# Nanobody variants against a gammaproteobacterial response regulator receiver protein

An arginine stood out in the modelled binding site on this target, a response regulator receiver protein from Gammaproteobacteria. It shared a helix with a hydrophobic patch of alanine, leucine and methionine, and neighbouring loops supplied much of the remaining surface. All structures and binding effects described here were computed, so experiments might give different answers.

Target sequence: MTTARPTVLLCDDSRALRMLAASQLEEAGFRVVGEAGNGHEAQAQYRALKPDVVLLDLVMPECDGRQALAGILEHDPQAKVVILSSLGAQSDIEHCLRSGARSYLQKPIDPEVMERVLREVLA

Starting nanobody (VHH) sequence: QLQLVESGGGLVQAGGSMRLSCAASGSVSGYLMGWHRQAPGKQRELVAAIYGEQSGADDSVKGRFTISRDNTKNTVYLQMNSLKVEDTAVYYCARLDSKRYTLAYWGQGTQVTVSS

Structure prediction before any mutation:
Amino acid sequence: MTTARPTVLLCDDSRALRMLAASQLEEAGFRVVGEAGNGHEAQAQYRALKPDVVLLDLVMPECDGRQALAGILEHDPQAKVVILSSLGAQSDIEHCLRSGARSYLQKPIDPEVMERVLREVLA
Amino acid sequence: QLQLVESGGGLVQAGGSMRLSCAASGSVSGYLMGWHRQAPGKQRELVAAIYGEQSGADDSVKGRFTISRDNTKNTVYLQMNSLKVEDTAVYYCARLDSKRYTLAYWGQGTQVTVSS
């Protein structure tokens, strides 16, 4: 039985952090199929790519991650969205989880935690 | 005021190797550090980044370039292998803000020239 690599849409306004995360995702057997630097791009890329999971930063210019989460879930209520957060964002994380986000990861992303969380969300 | 000083650039033949160093006047531990390059007539582009024990490189240099750090020396390195003519650029070390991309601090750059 052949299993395709799960696909990831990676949304964060930091090119450097996306580069770090993409490297970790590829090493863990995920395939990054798209990237977005703001929430509008995140929503557009979700519609175009239909990824298995979205990693979505909360703080992005123009359209932030909370707005993007709402837009993605309005389009596809089955979307699997994992929030990327920085230290001190606990109330925003809780709000996103109540709004339908499947889980969260704290930046800087620990590769072992990332792999575990993504495998659980996709299971 | 953080100072970043790049060194190790120069002339190298295609296929060769070179290691760039970025000496910081303060700690690099706990910061997002990056190497960027700017070829003539091109925009500055991110080549590799390191944060904590995690690192990554742009697809154009993946497998050839490796970023690393020595926190006891406050130094960031870029090991460049299998160099190509298109890697010719000024290479800059930067401390990047992981949350506010406009708050970068840059070194003055070191020239790398790859001859065929």

Numbering ran sequentially along each chain, without an antibody scheme. In the starting design, binder Leu32 (CDR1), Leu46 (framework) and Ala49 (CDR2) together covered target Arg15, Ala16, Leu17, Met19 and Leu20. Also in CDR2, binder Tyr51 lay against target Leu17 and Pro108, binder Gln54 met target Gln24 and Pro111, and binder Asp58 paired with target Arg15. Each step tested one mutation on the working design, meaning the best variant up to that point.

## Step 1: p.Ser98Tyr

The p.Ser98Tyr variant scored about level with the starting design and was not kept. In CDR3, binder Ser98 had rested against target Leu17, whereas the tyrosine lay on target Pro108. Meanwhile binder Leu32 lost its contact with target Leu17, and binder Lys99 came away from target Ser86. The gain and the losses may have cancelled.

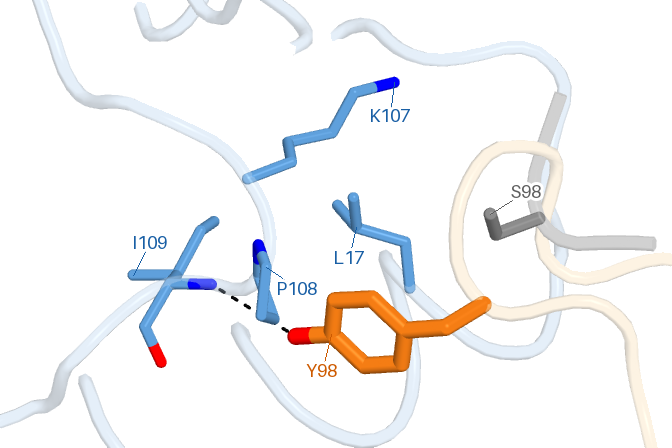
Close-up of p.Ser98Tyr, with the old side chain in gray, the new one in orange and target Leu17, Lys107, Pro108 and Ile109 in blue. Only one of the repeated predictions is pictured each time, with dashes for its possible hydrogen bonds; the text goes by what most predictions agree on, which may be fewer bonds.

## Step 2: p.Gly56Phe

Predicted affinity decreased sharply with p.Gly56Phe, and the mutation was dropped. Binder Gly56, in CDR2, had only grazed Met19, Leu20 and Ser23 on the target helix. With phenylalanine there, the nanobody could not be placed reliably on the target. Glycine lets a backbone approach another surface closely, and the gap was probably too narrow for a ring.

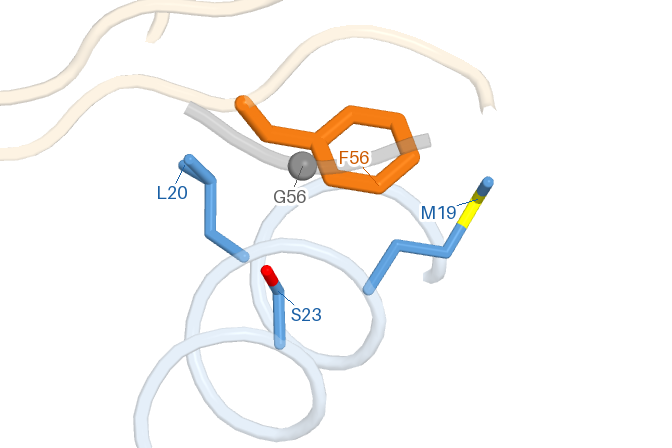
The p.Gly56Phe mutation beside target Met19, Leu20 and Ser23.

## Step 3: p.Asp58Trp

The calculation neither favored nor disfavored p.Asp58Trp, so the aspartate stayed. Binder Asp58 had formed a salt bridge with target Arg15. Tryptophan instead lay across target Met19 and Leu20, hydrogen bonding to the Met19 backbone and to Ser23, while binder Leu46 lost touch with the arginine. Contacts farther along the helix apparently made up for those given away at Arg15.

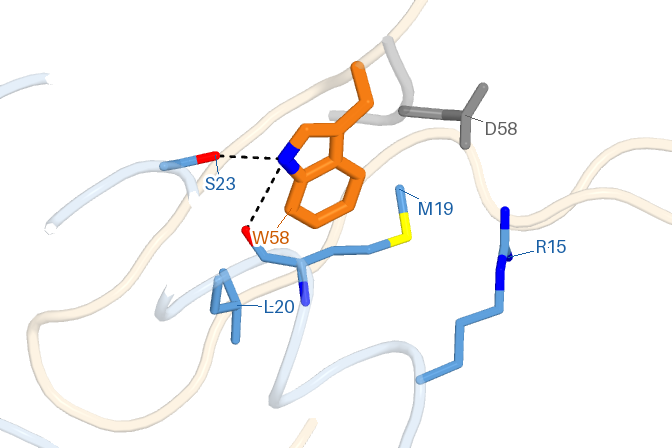
The p.Asp58Trp mutation with target Arg15, Met19, Leu20 and Ser23.

## Step 4: p.Lys99Gly

With p.Lys99Gly, predicted affinity increased, and this variant became the working design. Binder Lys99, in CDR3, had leaned on target Ser86, whereas glycine only brushed target Val59 and Ser86. Reduced contact did not itself explain the gain. Possibly the long, charged side chain was costly to hold at the interface, or glycine allowed a more comfortable loop conformation.

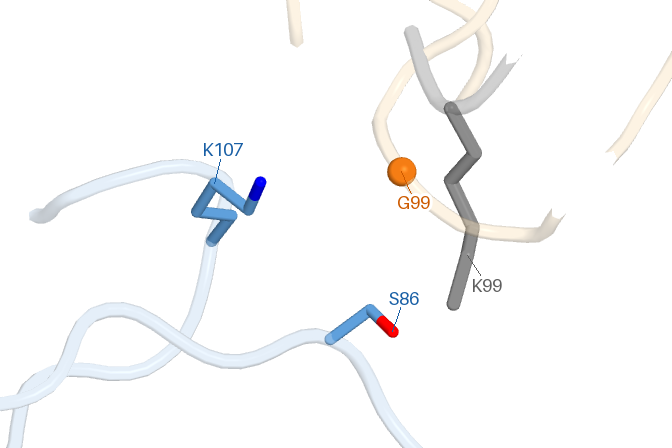
The p.Lys99Gly mutation near target Ser86 and Lys107.

## Step 5: p.Tyr51Trp

The p.Tyr51Trp variant ranked alongside the working design and did not replace it. Binder Tyr51 had sat against Leu17 of the target helix and Lys107 and Pro108 of a target loop, and tryptophan kept the same partners. Either flat aromatic face seemed able to span helix and loop, with no evident benefit from the larger ring system.

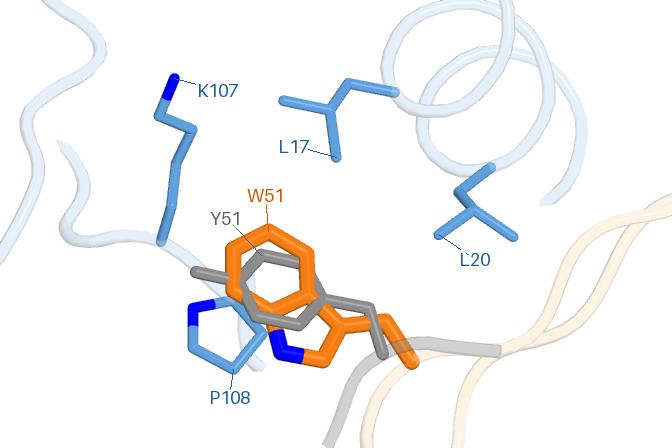
The p.Tyr51Trp mutation among target Leu17, Leu20, Lys107 and Pro108.

## Step 6: p.Asp97Thr

The p.Asp97Thr mutation was computed to be unfavorable and was set aside. Binder Asp97, in CDR3, had been close to target Asp13, so removing its negative charge might have been expected to relieve repulsion. However, threonine found no lasting partner on the target, and the nanobody shifted position. The aspartate may have supported a loop shape that mattered more than the charge penalty.

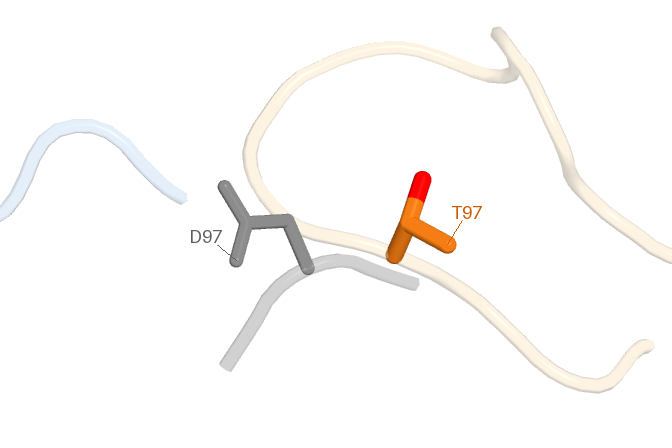
The p.Asp97Thr mutation, with no target residue close enough to be drawn.

## Step 7: p.Tyr101Phe

Predicted affinity was essentially unchanged by p.Tyr101Phe, and tyrosine was retained. Neither residue at this binder CDR3 position touched the target consistently. The mutation removed only a hydroxyl group, which appeared to contribute little here. Because both residues carried a ring, the value of the ring itself went untested.

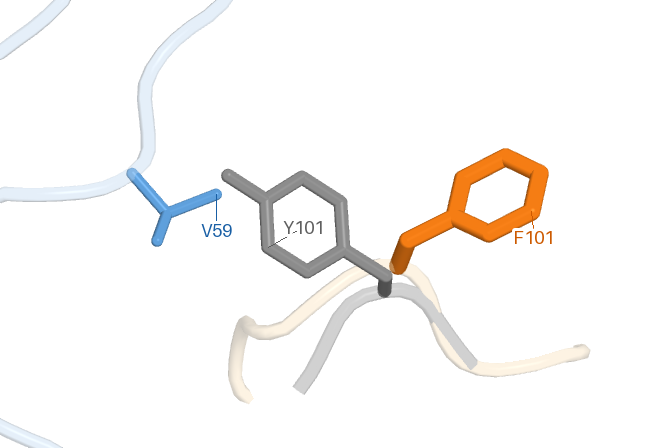
The p.Tyr101Phe mutation with target Val59.

## Step 8: p.Gly56Met

The p.Gly56Met variant scored far below the working design and was discarded. Binder Gly56 had made glancing contact with target Met19 and Leu20, and the methionine variant gave no dependable binding arrangement. Methionine is flexible and chemically suited to such hydrophobic neighbours, so its size was the likelier problem, as with phenylalanine.

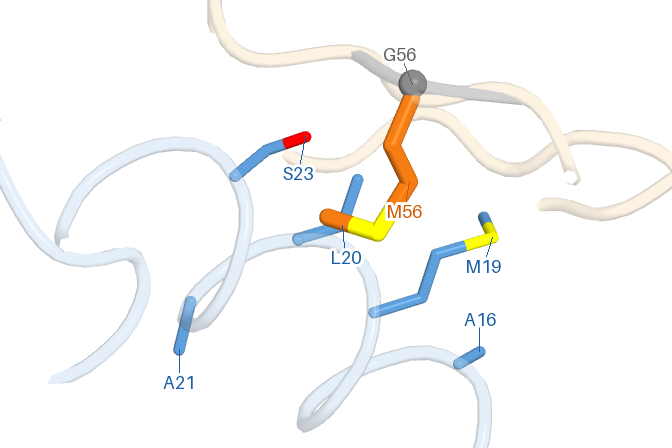
The p.Gly56Met variant laid onto the earlier design's pose, with target Ala16, Met19, Leu20, Ala21 and Ser23.

## Step 9: p.Tyr51Asn

The calculation strongly disfavored p.Tyr51Asn, leaving the working design as it was. The binder's tyrosine had covered target Leu17, Lys107 and Pro108, but with asparagine the geometry of the complex became uncertain. A short, polar amide was presumably a poor substitute for a broad ring on this largely nonpolar surface.

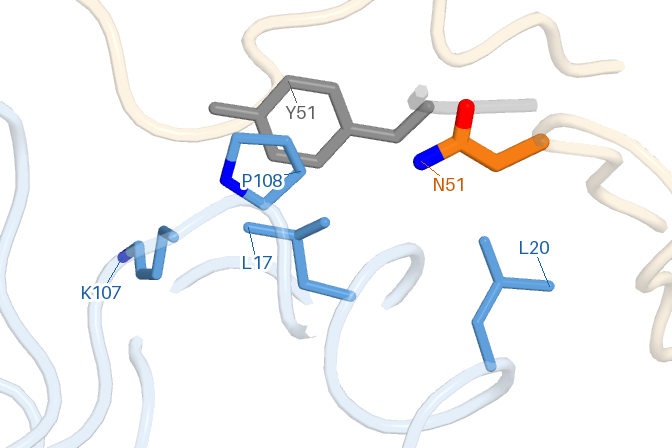
The p.Tyr51Asn mutation with target Leu17, Leu20, Lys107 and Pro108.

## Step 10: p.Gly56Phe

Tested again, now alongside binder Gly99, p.Gly56Phe ranked far lower than the working design and was rejected. The glycine's light contact with target Met19 and Leu20 once more gave way to a complex that could not be modelled with confidence. The change in CDR3 had apparently made no extra room at this CDR2 position.

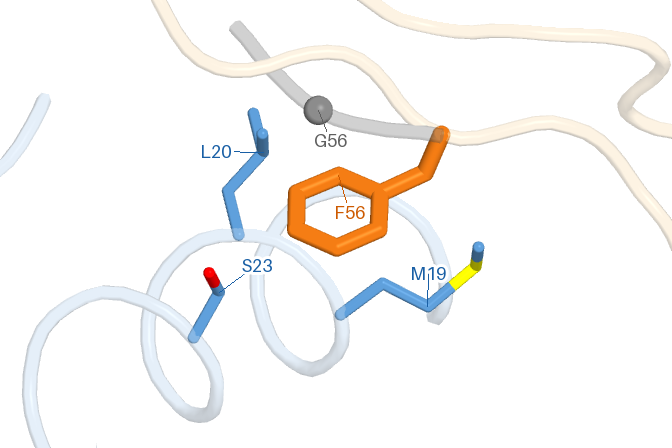
The p.Gly56Phe mutation and target Met19, Leu20 and Ser23.

## Step 11: p.Asp58Trp

On the design carrying Gly99, p.Asp58Trp caused a large decrease in predicted affinity and was not adopted. Binder Asp58 had still been salt-bridged to target Arg15, and this time the tryptophan variant found no convincing placement. The same mutation had been neutral in step 3, when the binder differed only at position 99. The contacts did not explain that difference, but it cautioned against assuming that a tolerated mutation would transfer between backgrounds.

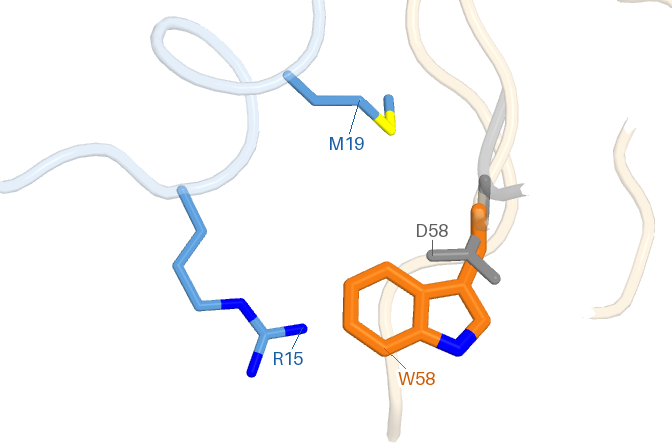
The p.Asp58Trp mutation beside target Arg15 and Met19.

## Step 12: p.Tyr51Ala

The p.Tyr51Ala mutation was computed to be highly unfavorable, so tyrosine remained. Cutting the binder side chain back to a methyl group removed the ring that had met target Leu17, Lys107 and Pro108, and no reliable complex emerged. Since alanine is nonpolar, this suggested that lost surface, and not polarity alone, lay behind the asparagine result.

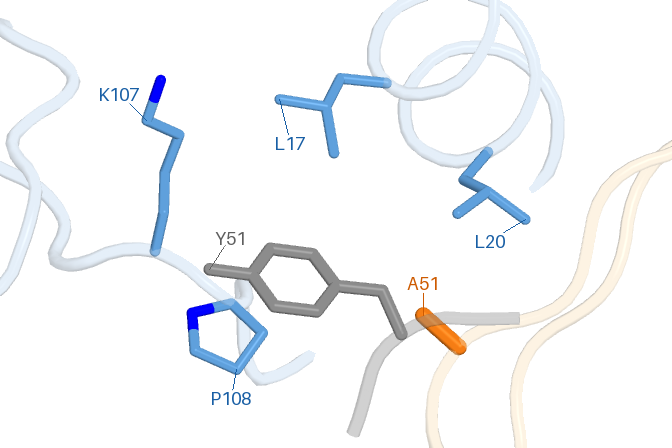
The p.Tyr51Ala mutation near target Leu17, Leu20, Lys107 and Pro108.

## Step 13: p.Tyr51Val

With p.Tyr51Val, the design scored far below the working design and was not carried forward. Where binder Tyr51 had engaged target Leu17, Lys107 and Pro108, valine left the nanobody without a well-defined position. Valine is hydrophobic but short and branched near the backbone, and it probably could not reach across the surface that the aromatic residues covered.

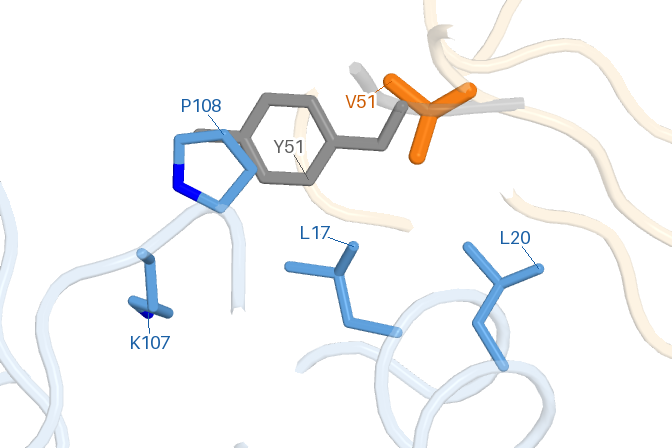
The p.Tyr51Val mutation alongside target Leu17, Leu20, Lys107 and Pro108.

## Step 14: p.Ala104Asp

The calculation favored p.Ala104Asp, making p.Lys99Gly/p.Ala104Asp the working design. Neither alanine nor aspartate at this binder CDR3 position kept up any contact with the target, so direct interactions did not account for the improvement. An effect on loop conformation or longer-range electrostatics was possible, but neither was established.

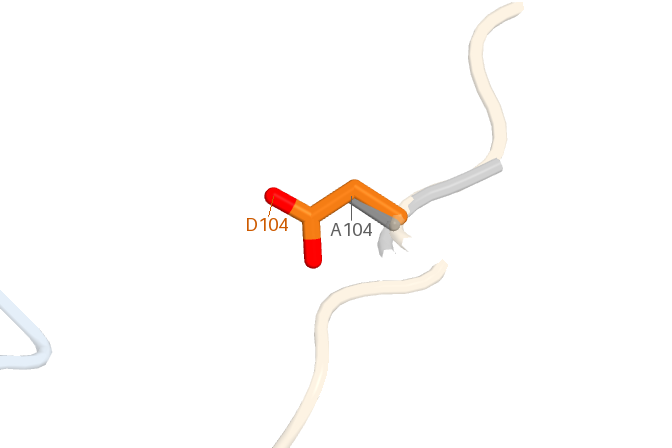
The p.Ala104Asp mutation, with no target residue near enough to appear.

## Step 15: p.Leu32Trp

Predicted affinity decreased steeply with p.Leu32Trp, and leucine was kept. Binder Leu32, in CDR1, had nestled against Ala16 and Leu17 of the target helix. The tryptophan variant could not be positioned with any certainty. Leucine likely filled the available space already, so a bulky, rigid indole would have held the surfaces apart.

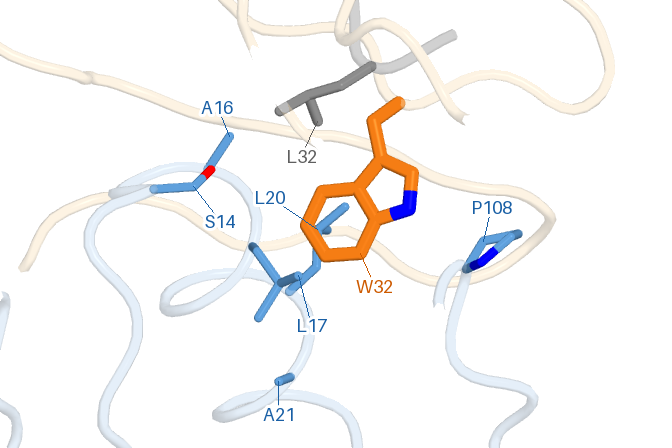
The p.Leu32Trp mutation among target Ser14, Ala16, Leu17, Leu20, Ala21 and Pro108.

## Step 16: p.Gln54Val

The p.Gln54Val variant scored about the same as the working design, which stayed unchanged. Binder Gln54 had touched target Leu20 and Gln24, with hydrogen bonds to Gln24 and the backbone of target Ile109. Valine gave up those bonds and rested against target Leu20, Gln24 and Pro111. Hydrogen bonds that replace bonds to water often bring little net gain, which may be why nonpolar contact served equally well.

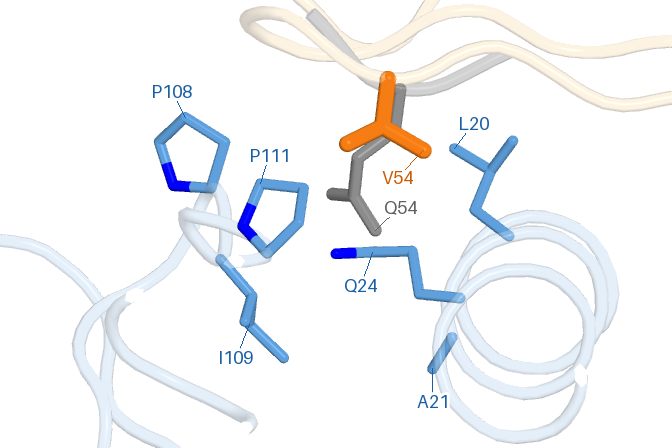
The p.Gln54Val mutation with target Leu20, Ala21, Gln24, Pro108, Ile109 and Pro111.

## Step 17: p.Tyr51Ile

The p.Tyr51Ile variant ranked lower than the working design and was passed over. Binder Tyr51 had contacted target Leu17 and Pro108, and isoleucine kept Pro108 but exchanged Leu17 for Leu20. Binder Gln54, in turn, moved from target Leu20 to Pro111. Isoleucine seemed to replace only part of the ring's coverage. Its penalty was milder than valine's, consistent with its greater size, although the background also differed.

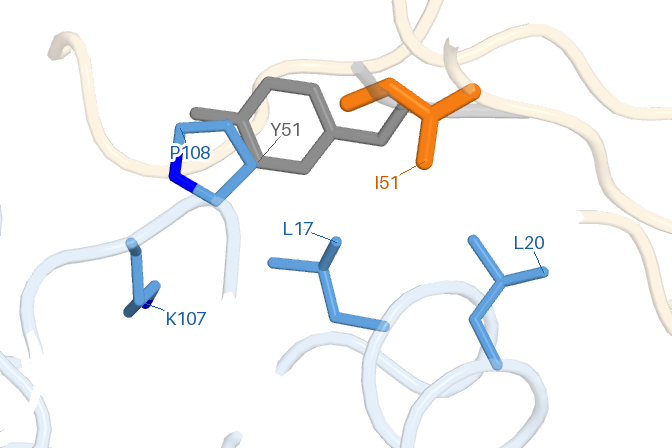
The p.Tyr51Ile mutation beside target Leu17, Leu20, Lys107 and Pro108.

## Step 18: p.Gly56Ala

The p.Gly56Ala variant scored above the working design and took its place. Binder Gly56 had merely skimmed target Met19 and Leu20, whereas alanine settled against both. Binder Gln54 gained contact with target Pro111 while losing its contact with target Leu20 and its hydrogen bond to target Gln24. A methyl group plausibly filled a small hydrophobic gap that could not hold methionine or phenylalanine.

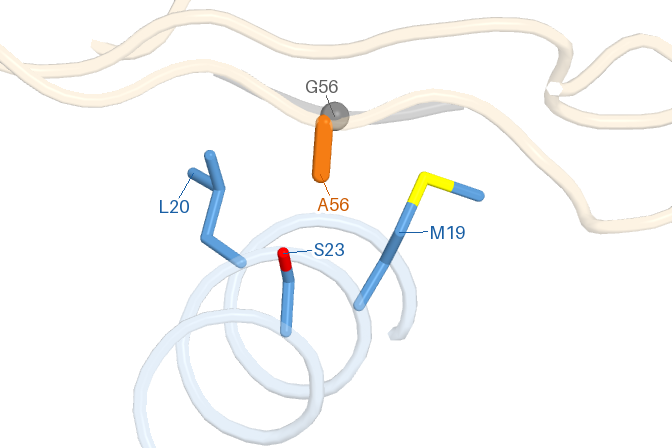
The p.Gly56Ala mutation with target Met19, Leu20 and Ser23.

## The resulting design: p.Gly56Ala/p.Lys99Gly/p.Ala104Asp

The best design of the series combined the three retained mutations and ranked far higher than the start.

Final sequence: QLQLVESGGGLVQAGGSMRLSCAASGSVSGYLMGWHRQAPGKQRELVAAIYGEQSAADDSVKGRFTISRDNTKNTVYLQMNSLKVEDTAVYYCARLDSGRYTLDYWGQGTQVTVSS

Its interface was predicted with confidence. Binder Leu32, Leu46, Ala49 and Ala56 covered the target helix between Arg15 and Leu20. Binder Tyr51 spanned target Leu17 and Pro108, and binder Gln54 lay against target Gln24 and Pro111. Binder Asp58 now rested on target Met19, without its earlier salt bridge. In CDR3, binder Ser98 made backbone hydrogen bonds with target Ser86 and Lys107, and binder Tyr101 met target Val59.

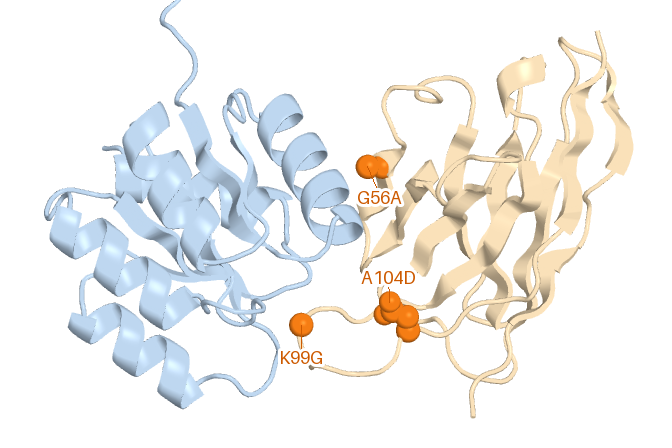
The whole final complex, with the target in pale blue, the binder in pale orange and the side chains that differ from the start as orange spheres.

## What the target wanted from a binder

The predictions favored closely fitted nonpolar side chains over target Ala16, Leu17, Met19 and Leu20. At binder position 56, alanine was preferred to glycine, and at position 32, leucine was much preferred to tryptophan. Binder Leu46 and Ala49 shared this surface but were never varied. Binder position 51 was best served by an aromatic ring, tyrosine or tryptophan, reaching from target Leu17 to Pro108, while position 54 accepted either glutamine or valine.

In the binder's CDR3, the calculation favored glycine at 99 and aspartate at both 97 and 104, for reasons the contacts left open. Aspartate was also the safer choice at binder position 58, where tryptophan was neutral in one background and strongly disfavored in another. Above all, the predictions argued against bulky residues at binder position 56, tryptophan at 32, and smaller, nonaromatic residues at 51.